Researcher: This site on a TIGR03067 domain-containing protein from Planctomycetia mixes oily and aromatic side chains with charged ones. A binder has to cover the former while leaving the latter either water or a polar partner. Our candidate is an 81-residue minibinder.

The target sequence is: MRHATRLPALLLILVPCAGFLPAQESAAGKNDEATLRAQAGTWAAVSFRRDGKETPADIVRTITRTVEGDHVVWKRDGKSFAGTNLVLGVQTIGGKGVKTIDVLPDGGPSKGKRVLGIYKQDGDELTLCMADPDKPRPTSFEAEPGSHQTLMVFRRQNSD

The starting binder is: MEKRFRLRVKSSEGERDFLVTAKFFEEDGETKAKFYHEDLETGDVSELRPEYSEDEVDEVAQGYKRMYSMLYGDDVELVEL

In silico complex, binder last:
Amino acid sequence: MRHATRLPALLLILVPCAGFLPAQESAAGKNDEATLRAQAGTWAAVSFRRDGKETPADIVRTITRTVEGDHVVWKRDGKSFAGTNLVLGVQTIGGKGVKTIDVLPDGGPSKGKRVLGIYKQDGDELTLCMADPDKPRPTSFEAEPGSHQTLMVFRRQNSD
Amino acid sequence: MEKRFRLRVKSSEGERDFLVTAKFFEEDGETKAKFYHEDLETGDVSELRPEYSEDEVDEVAQGYKRMYSMLYGDDVELVEL
């Protein structure tokens, strides 16, 4: 009954030998659906601090972050400039449960890199602290000078 | 009269360039600047709404660098042309 013809060229019959999901699952694994839904929608940037320096508000005001499923589109003045996938989780940091976000660019110069961060969400306010690519996950929402971190605050954008 | 900056995002696959331009004009005896940002791959151009004083121009340009550095870290270069 089972001849091994799922997709034309492949194997098996049995799942891959390692007992994990076939082939290319998203590099991040799977998100909890309720957690993704809580972050869904469009978020307007409010403040942007990198290495302890604030970004001029008029630049920040041009930025939105739209989350649909596990995919995020970053826009400047309504035009997309980056797409990423995300994985939300929880880790213990300093004896406390801290919400984590991993950002996986889906194209462009950083494709294949994993950008590590932490977040907090309080109603219509979302705060992210992200390390630069290939740097350790932040352990606080500070983005101090020399940290190679970016602290971002967003508010949920309502439909007009 | 204008001041132009190349913003470059580097990768192992190549480079992506943006042009940040401060166009200067006179208003009521003051030199003001208007900012434009162009994606050189797509041709998309946007402008910042406010007018800036001449002494704010370098900080606004650095603000664009910081915006891209969130995703690309130290792979972002800003150079005045």
């Amino acid at each position: 009954m089972r001849h091994a013809t799922r997709l034309p060229a492949l194997l098996l019959i049995l799942v891959p030998c390692a007992g994990f999901l076939p082939a290319q699952e998203s590099a991040a694994g799977k998100n909890d659906e309720a957690t993704l839904r809580a972050q869904a929608g469009t978020w307007a940037a409010v403040s942007f601090r990198r290495d302890g320096k604030e970004t001029p508000a008029d630049i920040v005001r041009t930025i939105t972050r739209t989350v649909e499923g596990d995919h995020v589109v970053w826009k400047r003045d309504g035009k997309s400039f980056a797409g990423t996938n995300l994985v939300l989780g929880v880790q213990t940091i300093g004896g406390k449960g801290v919400k984590t976000i991993d950002v996986l660019p889906d194209g462009g110069p950083s494709k294949g890199k994993r950008v590590l961060g932490i977040y907090k969400q309080d109603g219509d306010e979302l705060t992210l602290c992200m390390a630069d690519p290939d740097k350790p996950r932040p352990t606080s929402f500070e983005a101090e000078p020399g940290s190679h971190q970016t602290l971002m605050v967003f508010r949920r954008q309502n439909s007009d | 009269m204008e001041k132009r900056f190349r913003l470059r995002v580097k990768s192992s696959e190549g480079e992506r360039d943006f042009l940040v331009t401060a166009k200067f004009f006179e208003e009521d005896g003051e030199t003001k600047a208007k900012f434009y940002h162009e994606d050189l791959e797509t041709g998309d151009v946007s402008e910042l709404r406010p007018e800036y004083s001449e002494d704010e121009v370098d900080e606004v340009a650095q603000g664009y660098k910081r915006m891209y550095s969130m995703l690309y870290g130290d792979d972002v270069e800003l150079v005045e042309l």

Modeller: All structures and outcomes here come from a prediction model, with nothing measured in a lab. Mutations are always in the binder, and each variant is compared with the template, the best design so far.

Researcher: Take G63V with S69Y, in the helix. G63 grazes target T55, P56 and I59; S69 rests against target R50 and hydrogen-bonds to it through the backbone. Is predicted binding stronger or weaker?

Modeller: Much weaker, so the template stays. No reliable pose emerges. Both mutations add bulk close to the target, so crowding is plausible, but neither can be singled out.

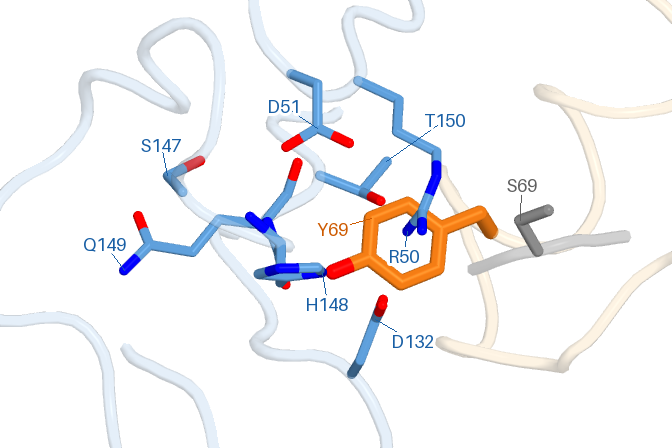
S69Y overlaid on the template's pose near target R50 and H148, with the old side chain gray, the new one orange and target residues blue. Throughout, dashed lines are the polar contacts of just the one model drawn; only those that persist from model to model count as bonds in the text.

Researcher: Helix residue Y64 lies against target I59, and loop residue G73 skims target R50, D132 and P133. Does Y64L with G73M impair predicted binding?

Modeller: Yes, severely, and the pair is dropped. The model cannot place the binder with confidence. Leucine may cover I59 poorly, or the loop may need glycine's small size and flexibility.

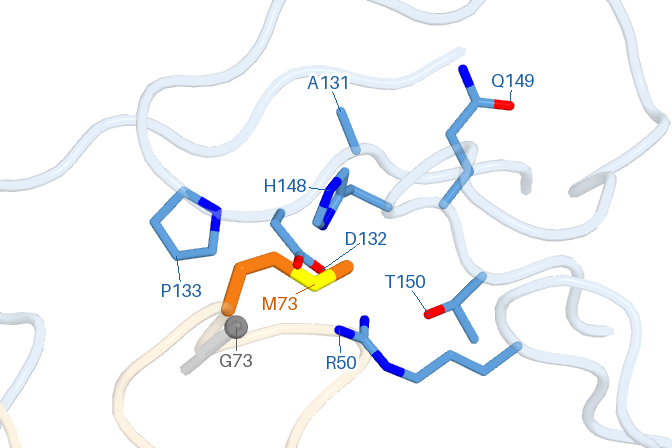
G73M overlaid on the template's pose near target R50, D132 and P133.

Researcher: S46, on the fourth strand, touches target D77 and hydrogen-bonds to it. What's the predicted verdict on S46I?

Modeller: Unfavorable: weaker modelled binding, so serine stays. Isoleucine still meets D77 but has no hydroxyl for the bond, and binder S69 loses its backbone bond to target R50. In this template, the packing apparently fails to repay those losses.

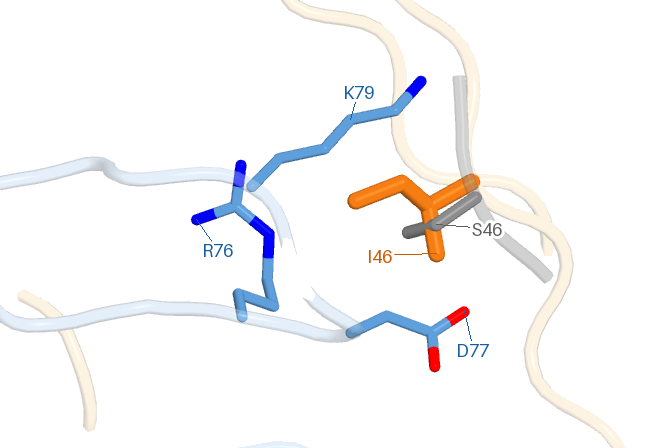
S46I beside target R76, D77 and K79.

Researcher: Next is E47P with L48V. E47, on that strand, has no lasting target contact, while L48 in the following loop leans on target I59. Stronger or weaker in the model?

Modeller: Weaker, and neither is kept. Proline only brushes target D77, valine loses steady contact, and binder S46 loses its bond to D77. Valine may be too short, or proline may distort the strand.

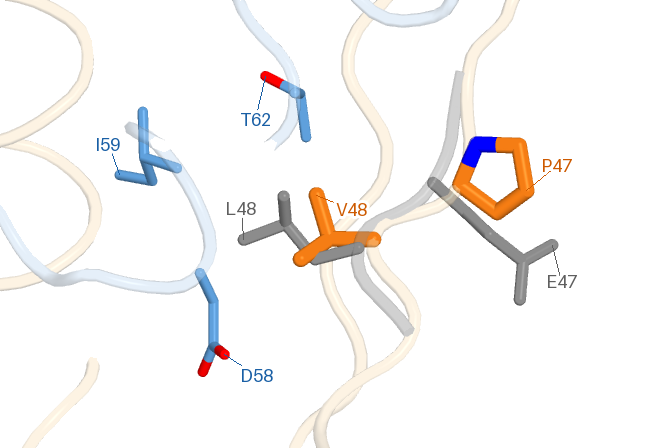
L48V and E47P with target D58, I59 and T62.

Researcher: K10, on the first strand, grazes target P109, and Y64 meets target I59. Does K10Y with Y64F hurt predicted binding?

Modeller: No, it is left about intact, and the template stands. Tyrosine also just grazes P109, and phenylalanine still covers I59, suggesting that the Y64 hydroxyl is dispensable. Elsewhere, gains and losses may cancel: target R76, for instance, bonds to binder S46 instead of binder Y68.

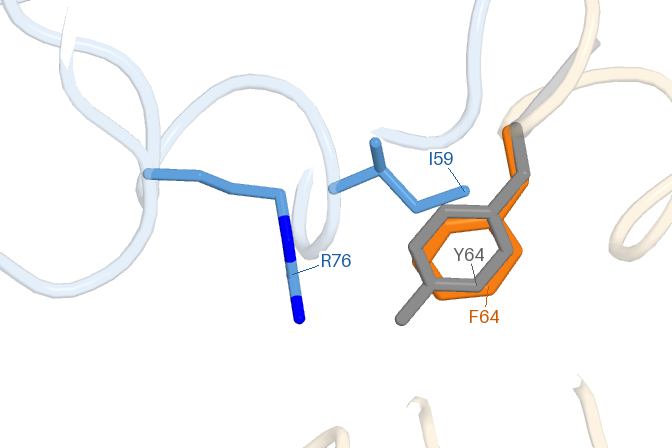
Y64F beside target I59 and R76.

Researcher: H37, on the third strand, sits against target R76. What's the verdict on H37D?

Modeller: Indifferent: no real predicted change, so the template keeps histidine. Aspartate forms a salt bridge with R76, but binder Y68 loses its hydrogen bond to that arginine, perhaps offsetting the gain.

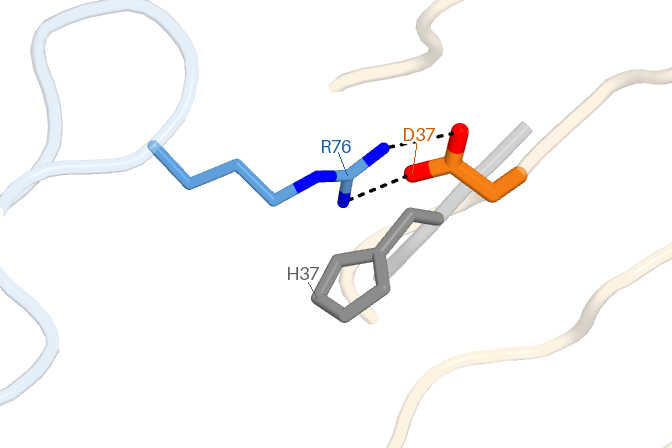
H37D beside target R76.

Researcher: Strand residue D44 makes a salt bridge with target K79, and helix residue M70 nestles against target F48, W74 and T150. Is D44P with M70E predicted to bind more strongly or more weakly?

Modeller: Far more weakly, and both are discarded. There is no trustworthy pose to inspect. Burying a charge among aromatic rings is probably costly, but proline also removes a salt-bridge partner and could disrupt the strand.

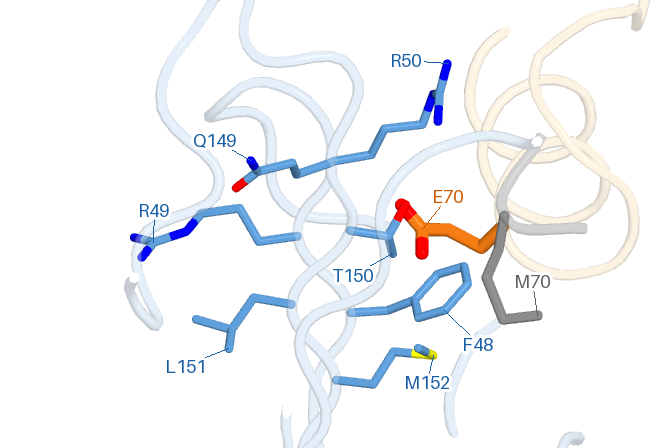
M70E overlaid on the template's pose near target F48, T150 and M152.

Researcher: Y68, in the helix, hydrogen-bonds to target R76. Does Y68L impair modelled binding?

Modeller: No, it stays about level, and the template is unchanged. Leucine gives up the bond and settles against target F81, while binder S46 and M67 lose some contacts. The new hydrophobic contact may compensate.

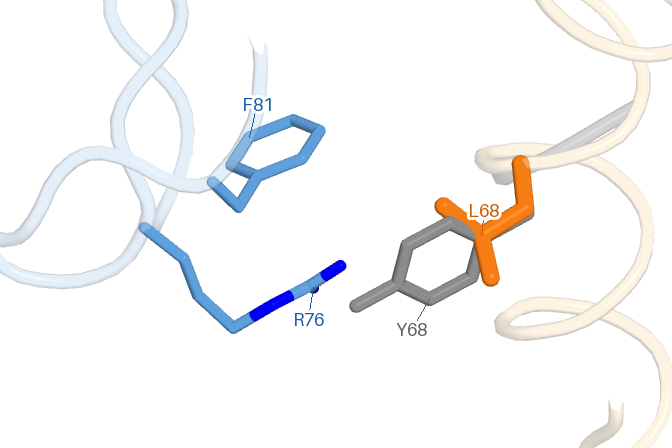
Y68L with target R76 and F81.

Researcher: Earlier in the helix, E59 lightly touches target E54 and P56, as V60 does target P56 and I59. How does the model judge E59V with V60G?

Modeller: Very unfavorably: much weaker predicted binding, so neither stays. The binder's placement becomes uncertain. Such faint contacts hardly explain the drop, but glycine and valine both favor helices less than the residues they replace, so the helix itself may suffer.

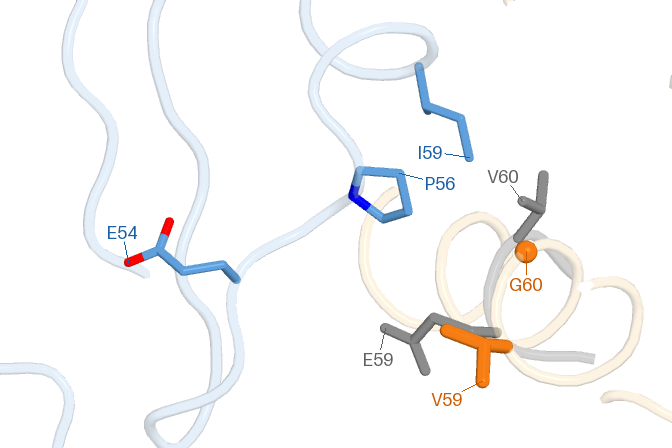
E59V and V60G overlaid on the template's pose near target E54, P56 and I59.

Researcher: Consider K10M with M70Y. K10 skims target P109, and M70 contacts target F48, W74 and T150. Stronger or weaker, by prediction?

Modeller: Neither; about equal, so the template holds. Methionine at 10 makes no steady contact. Tyrosine hydrogen-bonds to W74 and fits against target W74, M130, T150 and M152, but not F48. A ring evidently has room, though burying its hydroxyl may cancel the benefit.

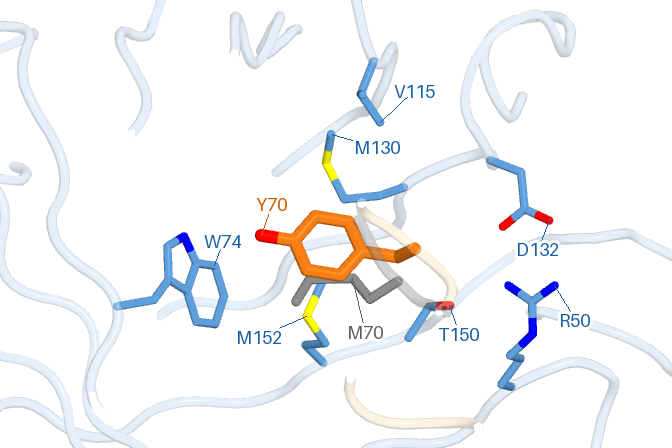
M70Y among target W74, M130, T150 and M152.

Researcher: Does M70F, replacing that same methionine against target F48, W74 and T150, impair predicted binding?

Modeller: No, it improves it, and this variant becomes the template. Phenylalanine keeps those partners and adds target M152. A nonpolar ring probably fills this hydrophobic pocket better than methionine, without the polar group that tyrosine or glutamate brings. The gain comes even though binder S69 loses its backbone bond to target R50.

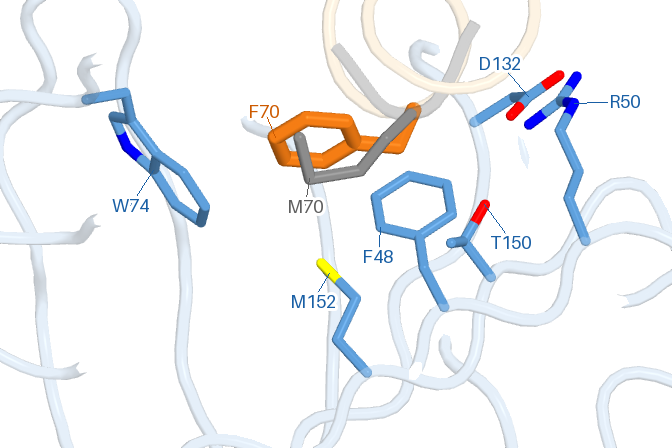
M70F among target F48, W74, T150 and M152.

Researcher: Loop residue P50 rests on target D58. What's the verdict on P50K?

Modeller: Favorable: stronger predicted binding, and it joins the template. The lysine's backbone hydrogen-bonds to D58. Proline has no backbone NH to donate, so the gain may owe more to removing proline than to adding a positive charge.

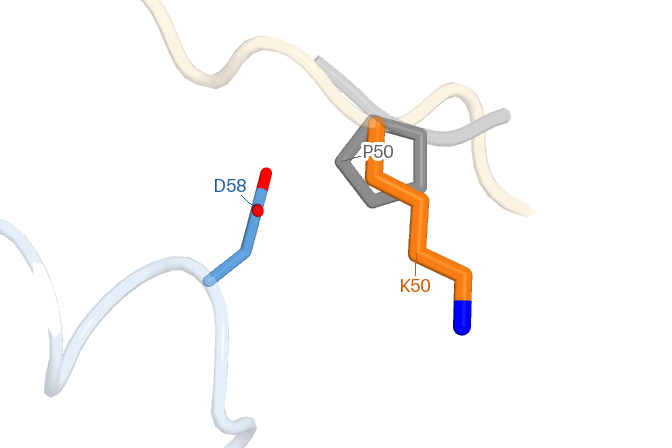
P50K beside target D58.

Researcher: In this template, H37 touches and hydrogen-bonds to target R76, while S46 bonds to target R76 and D77. Is H37D with S46T stronger or weaker in the model?

Modeller: Stronger, and both are carried forward. Aspartate makes a salt bridge with R76, and threonine fits against target T62, R76 and D77. Farther off, among other shifts, binder S11 gains a bond to the backbone of target P109. H37D alone is neutral in the starting design, so threonine, the pairing or the changed template could account for the difference.

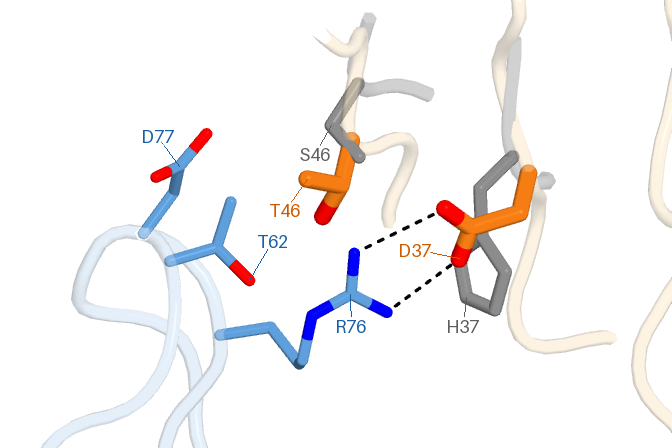
S46T and H37D with target T62, R76 and D77.

Researcher: T46 now contacts target T62, R76 and D77, and loop residue R49 bonds through its backbone to target D58. Does T46I with R49K impair predicted binding?

Modeller: No, it improves it, and both enter the template. Isoleucine lies against R76 and D77, and lysine keeps the backbone bond, so the contacts don't explain the gain. Unlike in S46I, isoleucine here replaces a residue with no hydrogen bond to lose, which may make it easier to accept. R49K could also be responsible.

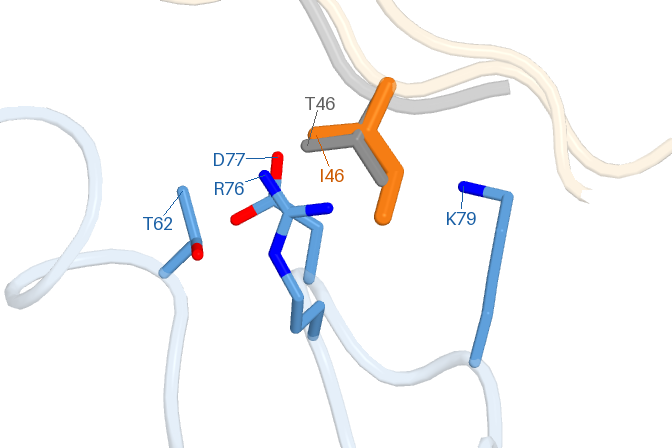
T46I near target T62, R76, D77 and K79.

Researcher: L48 touches target D58 and I59, and helix residue M67 sits among target F48, I59, I63 and R76. What's the verdict on L48H with M67Y?

Modeller: Unfavorable: far weaker predicted binding, so the template stays. No dependable pose is found. A rigid tyrosine may not fit where flexible methionine does, and histidine may be too polar for I59; the effects can't be separated.

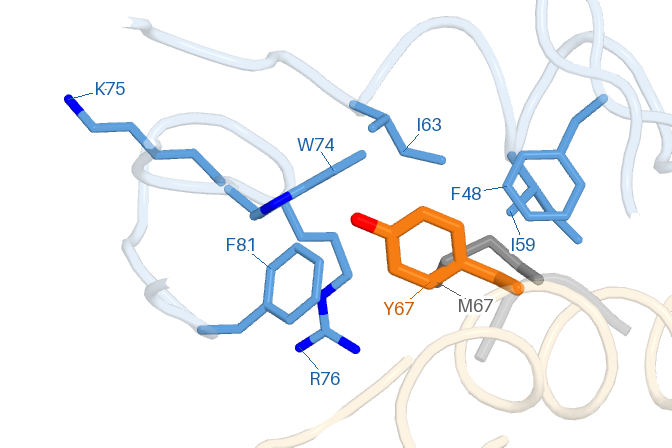
M67Y overlaid on the template's pose near target F48, I59, I63 and R76.

Researcher: Which design comes out best overall?

Modeller: The one carrying H37D, S46I, R49K, P50K and M70F. It is predicted to bind far better than the start, with a confidently modelled interface.

Its sequence is: MEKRFRLRVKSSEGERDFLVTAKFFEEDGETKAKFYDEDLETGDVIELKKEYSEDEVDEVAQGYKRMYSFLYGDDVELVEL

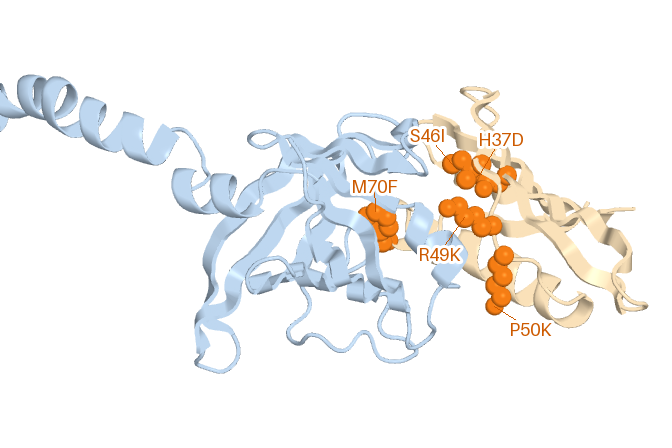
The whole final complex, with the target pale blue, the binder pale orange and side chains that differ from the start as orange spheres.

Researcher: So what does this target want from a binder?

Modeller: The predictions favor a helix with a hydrophobic face. The clearest preference is phenylalanine at binder position 70, against target F48, W74, T150 and M152. Binder M67, an aromatic ring at 64 and leucine at 48 cover target I59.

Around that core, the favored design pairs aspartate at 37 with target R76 and offers target D58 backbone hydrogen bonds from positions 49 and 50, with lysine preferred over proline at 50. Position 46 seems to depend on context: serine beats isoleucine at the start, yet the best design has isoleucine. Binder R66 meets target R50 and K53, and binder V9, S11 and Y72 cover target P109, though no variant tests them.

The predictions caution against bulk at binder positions 63, 69 and 73, charge at 70, tyrosine at 67, shorter or more polar residues at 48, proline in the fourth strand, and helix-weakening residues at 59 and 60. Each of these warnings comes from paired mutations, so the blame on any single position remains an inference.